Swapping side chains on a minibinder for a copper-binding protein

The starting design is a helical minibinder of 89 residues that rests its second and third helices against loops of a copper-binding protein from Rhodobacterales. All structures and binding outcomes here come from computation, not measurement.

Target: MTISTRRQFLQLATGLLAAPALIRSAHAAGHVRLPVTIQNFAFAPADVELGAGDFVVFTNADGAPHTATANDGFFDSGRLNQGDSFEVRMTDAGEFTYFCQFHPNMTGVIRVT

Starting design: MSAAKLKKWARLLLEDFDDVMKKFMALENTEKMRKYMDYMEEAMEKLKKLKGEERQKLLTEISIYHAKGWKELDRLEERQKKAKKKKAQ

Here is the predicted structure of the unmutated complex.
Amino acid sequence: MTISTRRQFLQLATGLLAAPALIRSAHAAGHVRLPVTIQNFAFAPADVELGAGDFVVFTNADGAPHTATANDGFFDSGRLNQGDSFEVRMTDAGEFTYFCQFHPNMTGVIRVT
Amino acid sequence: MSAAKLKKWARLLLEDFDDVMKKFMALENTEKMRKYMDYMEEAMEKLKKLKGEERQKLLTEISIYHAKGWKELDRLEERQKKAKKKKAQ
């Protein structure tokens, strides 16, 4: 079943099976693409954890425009209209707080290990 | 635009917000509601280039009203969809 059709992904996990969510993304050879949905004037999930080299993908589901803007300047999506997405690769370990420039009470944190 | 003129314009956007939105909602003019929010976004972008405490107060207030305006627009669009469905019966 899945083991015979996914042998290539399993070899990249150094002989140990990764969780299905961690290995489903084939476009980033061994790196996770973690979705964060912007909806109801909130980031969901607002607090995420991932490894260095992984990606966060913001998608705006609200009619209102939003941004995902890091407080330290590491990333800034700019204006995201409804349906727009923004991808950022988190290369450095650390804690990265961010907010929406239109609505600064909308906040989140990305924890990179 | 001068800093004083920009601040005056931003204050007018805030002061007139409720009356303008109520009027556009009564007219069902979602495009004018959206244009008003575009003006608020323009004011935010320009105010960020200034300094001072009054600038920060205006930015905070505009962000609150910008969110309010979008929530009101969403409600109006939902009502318009329901009204079209009712007329088609």

On helix 2, E41 forms a salt bridge with target R79, E41 and M44 lie against target F102, and K48 hydrogen-bonds to target Q101. On helix 3, H66 touches target P65 and hydrogen-bonds to target H103, W70 covers target G63, A64 and P65, and A67 and K71 meet target F41.

Residues belong to the binder unless marked as the target's. Each design is made from, and compared with, the best so far, called the parent.

Does predicted binding rise after swapping E to Q at position 41, K to R at position 48 and A to E at position 67? The old residues contact target R79 and F102, Q101, and F41, respectively.

Result: Yes, it rises sharply, and this becomes the parent. Q41 touches target P65 and F102, while R48 and E67 keep their predecessors' partners. E45 takes over the bridge to target R79 and meets target F102, which M44 leaves. H66 and W70 lose target P65, and W70 gains target F41. No single swap can be credited from this comparison.

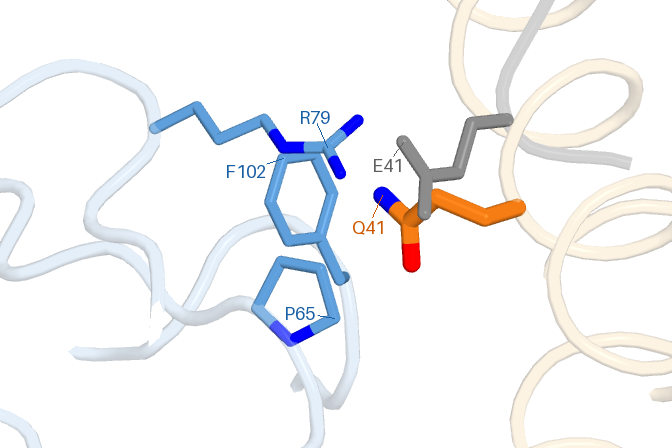
E to Q at position 41, with the old side chain gray, the new one orange, and target P65, R79 and F102 blue. Dashes in these pictures mark polar contacts in a single prediction; the description keeps to bonds found in a majority of the models.

Claim: swapping E to L at position 67, which rests on target F41, makes a better predicted binder. Agree or disagree?

Result: Disagree; it is predicted to bind far worse, with no reliable pose. Leucine might seem a natural partner for an aromatic ring, but this spot may need glutamate's polar tip.

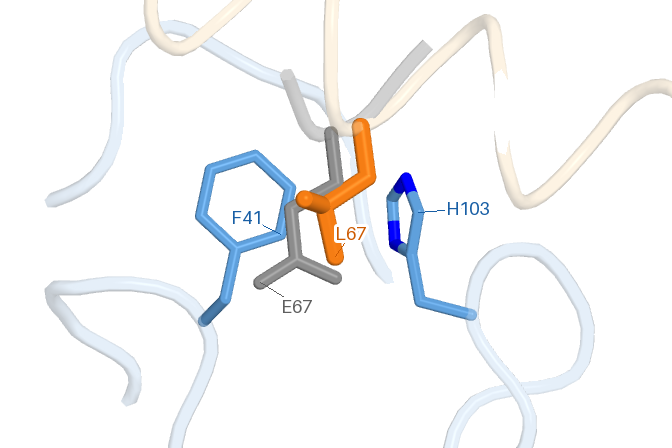
E to L at position 67, near target F41 and H103.

Does swapping Q to E at position 41, which touches target P65 and F102, improve predicted affinity?

Result: No, predicted affinity is poorer. E41 keeps target P65 and bridges to target R79, but gives up target F102, which M44 regains. An added salt bridge does not guarantee a gain.

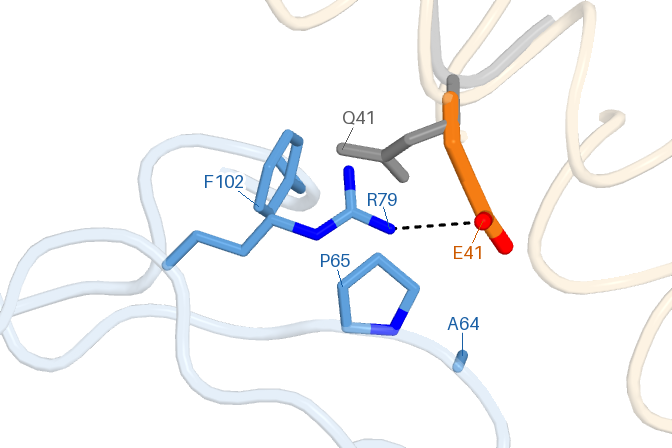
Q to E at position 41, with target A64, P65, R79 and F102.

What is swapping R to E at position 48, against target Q101, likely to do to binding?

Result: Likely diminish it greatly; the model finds no dependable placement. A shorter, acidic side chain may reach the target poorly and repel E45, one turn away.

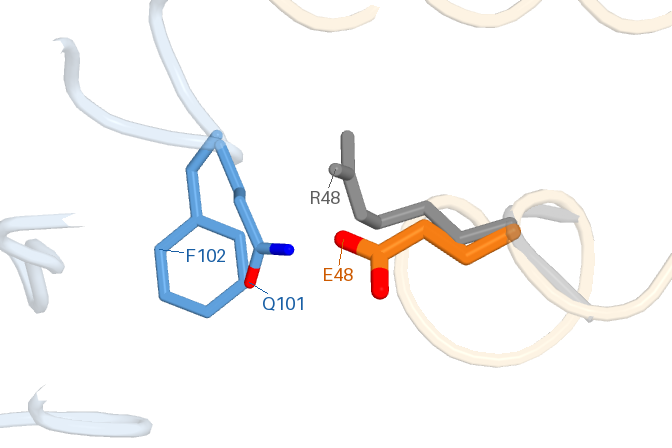
R to E at position 48, laid onto the parent's pose beside target Q101 and F102.

Consider swapping R to P at position 48, E to W at position 67 and K to R at position 71. R48 touches target Q101, and the others target F41. Does this raise, lower or preserve predicted binding?

Result: It lowers it greatly. W67 stays on target F41, but P48 and R71 hold no lasting contact, although M44 regains target F102 and W70 target P65. Proline may distort helix 2, though its effect is not isolated.

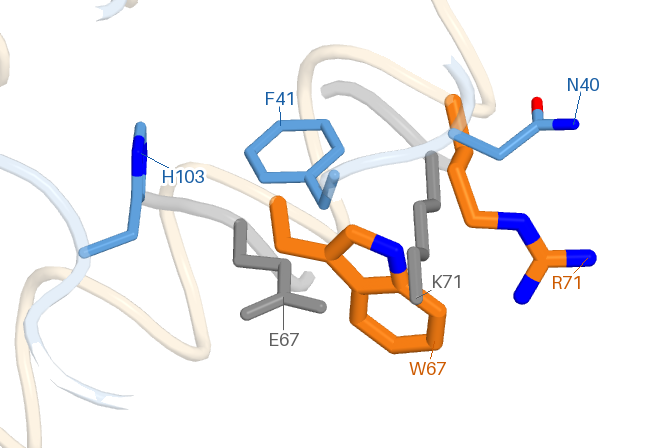
E to W at position 67 and K to R at position 71, near target N40, F41 and H103.

Is a design swapping E to A at position 67, beside target F41, predicted to bind more strongly?

Result: No, it appears to bind more weakly. Alanine still touches target F41, so the contacts leave the loss unexplained. Glutamate's length and polarity may both matter, and it probably contributed to the first design's gain.

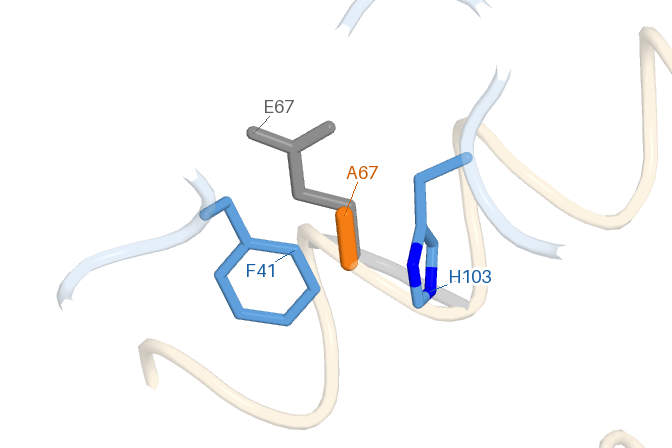
E to A at position 67, near target F41 and H103.

Does predicted binding rise after swapping Q to V at position 41, R to Y at position 48 and E to D at position 67? The old residues touch target P65 and F102, Q101, and F41, respectively.

Result: No, it falls steeply, and no trustworthy pose emerges. Valine and aspartate are shorter and less suited to helices, and tyrosine is bulky; any could be responsible.

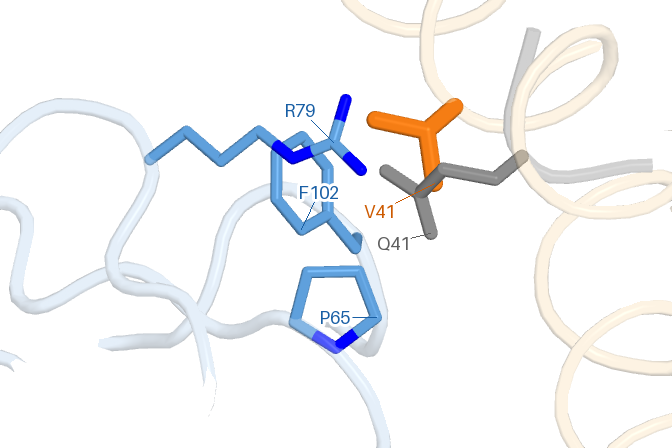
Q to V at position 41, with target P65, R79 and F102.

Claim: swapping R to M at position 48, which lies against target Q101, makes a better predicted binder. Agree or disagree?

Result: Agree, it is predicted to bind better and becomes the parent. M48 keeps target Q101 and adds target F102, which M44 also rejoins. A flexible, nonpolar side chain probably suits that ring better than a charged one.

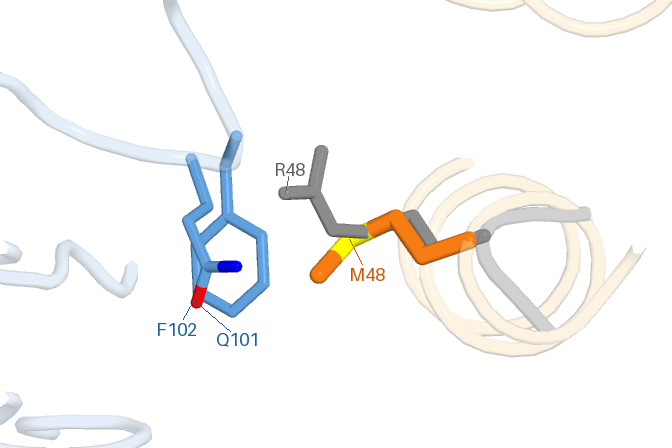
R to M at position 48, beside target Q101 and F102.

Does swapping E to D at position 45, S to H at position 63 and E to V at position 67 improve predicted affinity? E45 contacts target R79 and F102, S63 target H103, and E67 target F41.

Result: No, predicted affinity is far poorer, with no convincing pose. Lost reach at 45, crowding at 63 and lost polarity at 67 are all plausible causes.

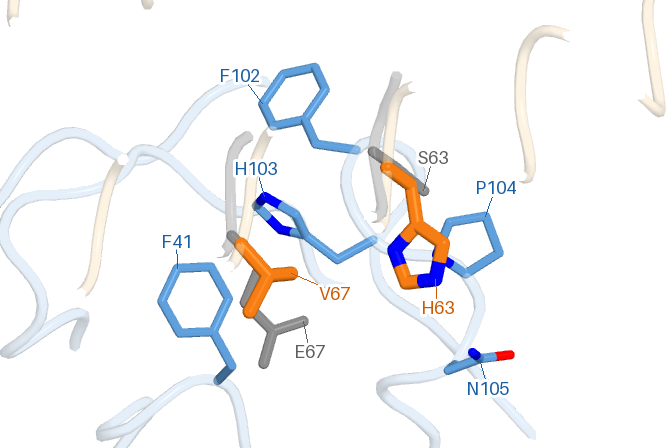
S to H at position 63 and E to V at position 67, near target F41, F102 and H103.

What is swapping Q to K at position 56, which has no lasting target contact, likely to do to binding?

Result: Likely nothing, and the parent stays. K56 also remains clear of the target, so its charge presumably goes unfelt.

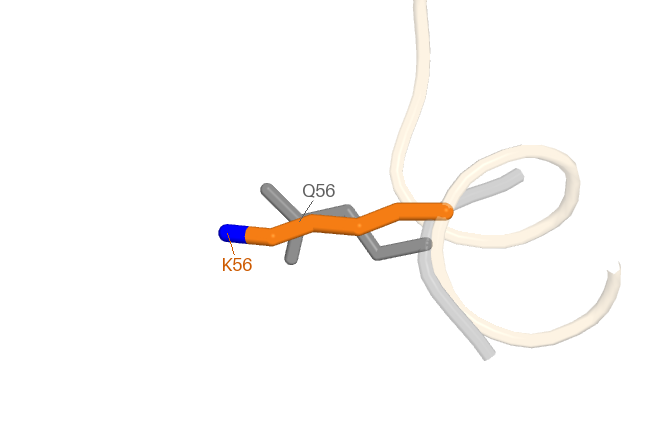
Q to K at position 56, with no target residue close enough to draw.

Consider swapping E to D at position 45, which bridges to target R79 and rests on target F102. Does this raise, lower or preserve predicted binding?

Result: It lowers it greatly. D45 keeps the salt bridge, but both it and Q41 lose target F102. Charge alone seems insufficient: glutamate's extra methylene probably lets it cover the ring as well.

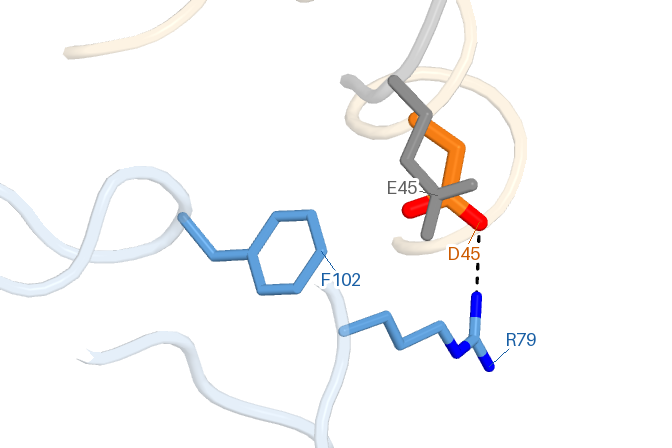
E to D at position 45, with target R79 and F102.

Is a design swapping Q to M at position 41, against target P65 and F102, predicted to bind more strongly?

Result: No, it appears to bind much more weakly, without a settled pose. So close to the charged target R79, this position may need a polar end.

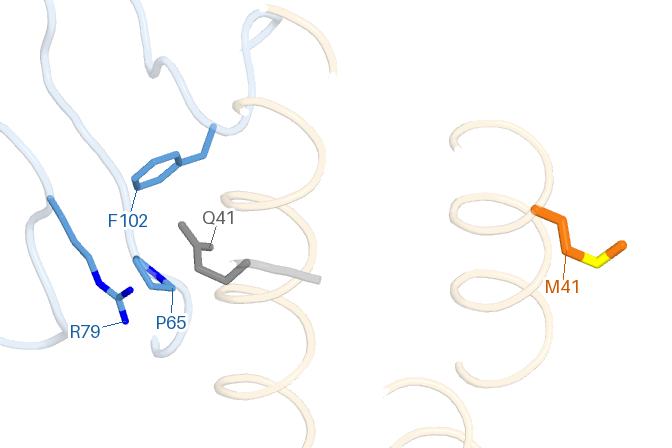
Q to M at position 41, laid onto the parent's pose by target P65, R79 and F102.

Does predicted binding rise after swapping Q to E at position 41, now with M48 present? Q41 touches target P65 and F102.

Result: Yes, it rises, and this becomes the parent. E41 keeps target P65 and trades target F102 for the bridge to target R79, while H66 regains target P65. The same swap hurt alongside R48. Perhaps M48 now covers the ring well enough to make the trade worthwhile.

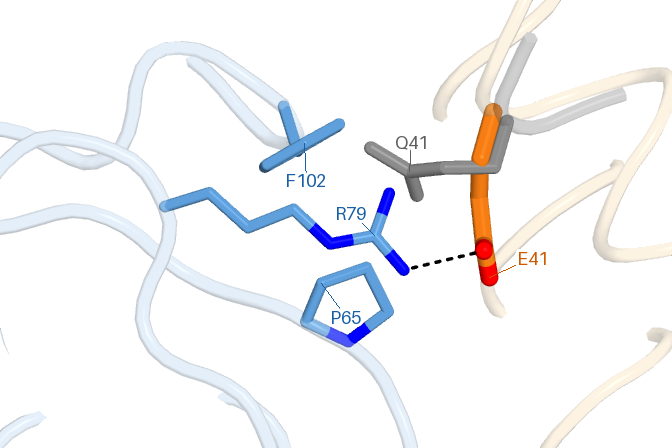
Q to E at position 41, with target P65, R79 and F102.

Claim: swapping E to V at position 45, S to P at position 63 and E to L at position 67 makes a better predicted binder. The old residues contact target R79 and F102, H103, and F41, respectively. Agree or disagree?

Result: Disagree; it is predicted to bind far worse and cannot be placed reliably. Valine cannot form a salt bridge, proline may bend helix 3, and L67 already fared badly alone.

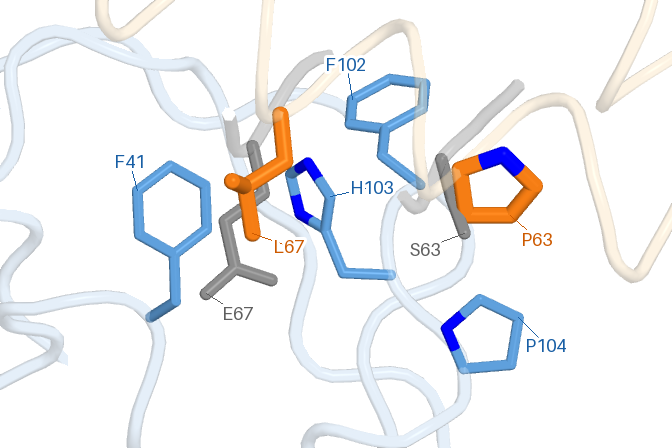
S to P at position 63 and E to L at position 67, near target F41, F102 and H103.

Does swapping M to L at position 44, E to R at position 67 and K to R at position 71 improve predicted affinity? M44 touches target F102, and the others target F41.

Result: No, predicted affinity is far poorer. L44 and R67 keep the same partners, while R71 leaves target F41 to hydrogen-bond with target N40. That shift or the charge reversal at 67 may be costly, but neither is isolated.

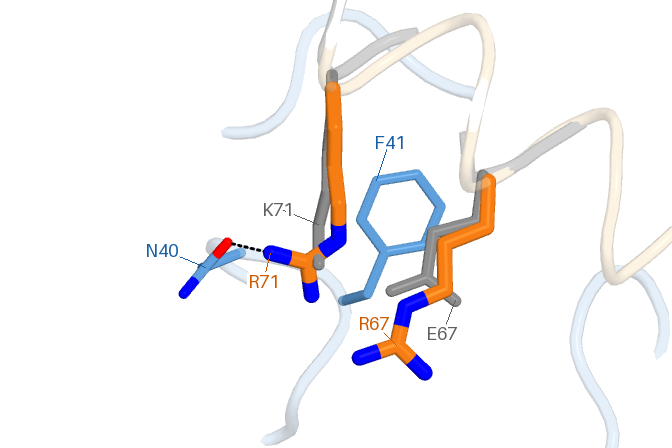
E to R at position 67 and K to R at position 71, by target N40 and F41.

What is swapping S to A at position 63, against target H103, likely to do to binding?

Result: Likely diminish it. A63 still touches target H103, so the contacts offer no explanation. Serine's hydroxyl may suit the histidine's polar surroundings.

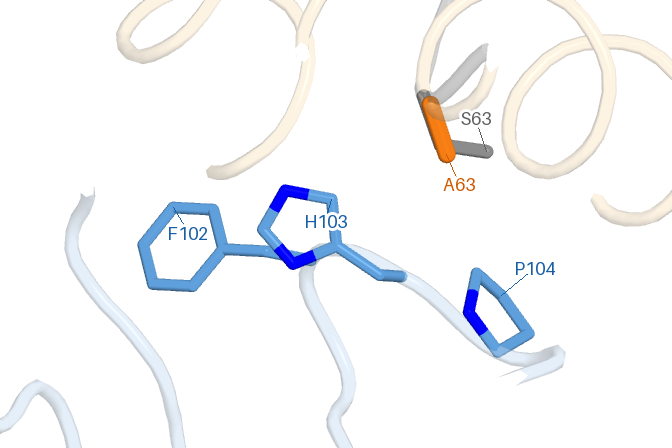
S to A at position 63, near target F102, H103 and P104.

Consider swapping E to M at position 41, S to F at position 63 and W to L at position 70. E41 contacts target P65 and R79, S63 target H103, and W70 target F41, G63 and A64. Does this raise, lower or preserve predicted binding?

Result: It lowers it greatly, leaving the pose uncertain. M41 already fared badly alone; phenylalanine may also crowd 63, and leucine lacks tryptophan's broad face.

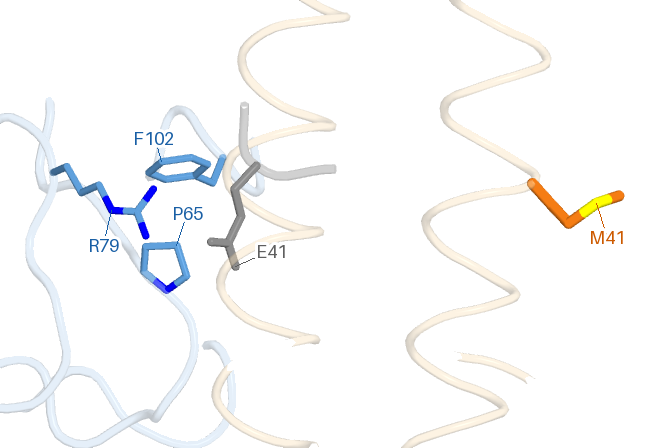
E to M at position 41, laid onto the parent's pose by target P65, R79 and F102.

Is a design swapping Q to K at position 56, which in this parent just grazes target P104, predicted to bind more strongly?

Result: No, it appears comparable, and the parent stays. K56 makes no lasting contact, suggesting the faint touch matters little.

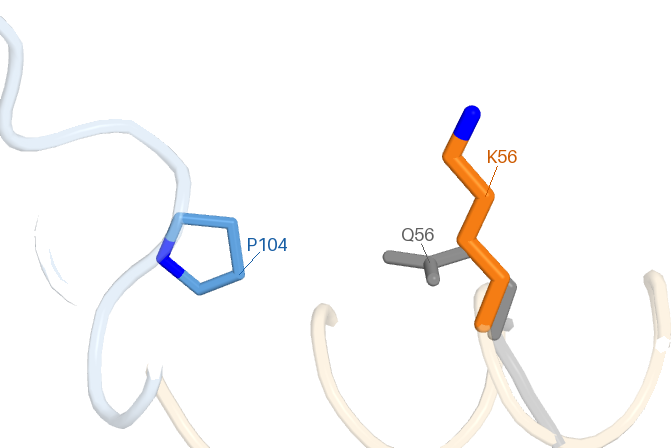
Q to K at position 56, near target P104.

Does predicted binding rise after swapping E to K at position 31, which has no regular target contact?

Result: No, it stays about flat, and the parent is kept. K31 is likewise off the interface, probably too distant for the charge reversal to matter.

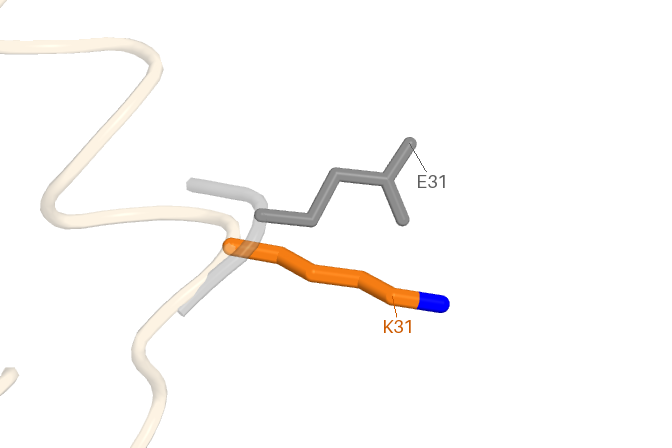
E to K at position 31, with no target residue close enough to draw.

The best design overall is this last parent, predicted to bind far better than the start and with a confidently modelled interface. Since E41 is restored, its net swaps are K to M at position 48 and A to E at position 67.

Final design: MSAAKLKKWARLLLEDFDDVMKKFMALENTEKMRKYMDYMEEAMEKLMKLKGEERQKLLTEISIYHEKGWKELDRLEERQKKAKKKKAQ

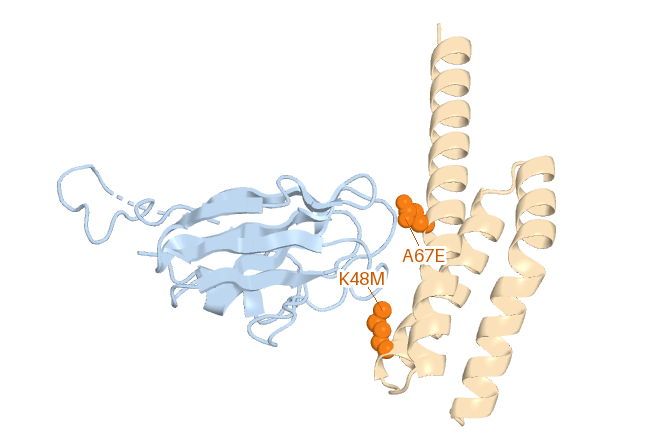
The whole final complex, target pale blue and binder pale orange, with side chains that differ from the start as orange spheres.

On helix 2, the predictions favor nonpolar cover for target F102 and acidic partners for target R79. M44 and M48 surround the ring, and E45 is long enough to serve both. Position 41 prefers a polar side chain: glutamate alongside M48, glutamine alongside R48.

On helix 3, they favor a small, polar S63 by target H103 and glutamate at 67 against target F41. H66, W70 and K71 complete the interface, though none is swapped alone.

The predictions argue against shortening E45, an acid at 48, methionine at 41, alanine at 63, and leucine or alanine at 67. Helix prolines appear only in poorly performing combinations, and lysine at 31 or 56 makes little difference.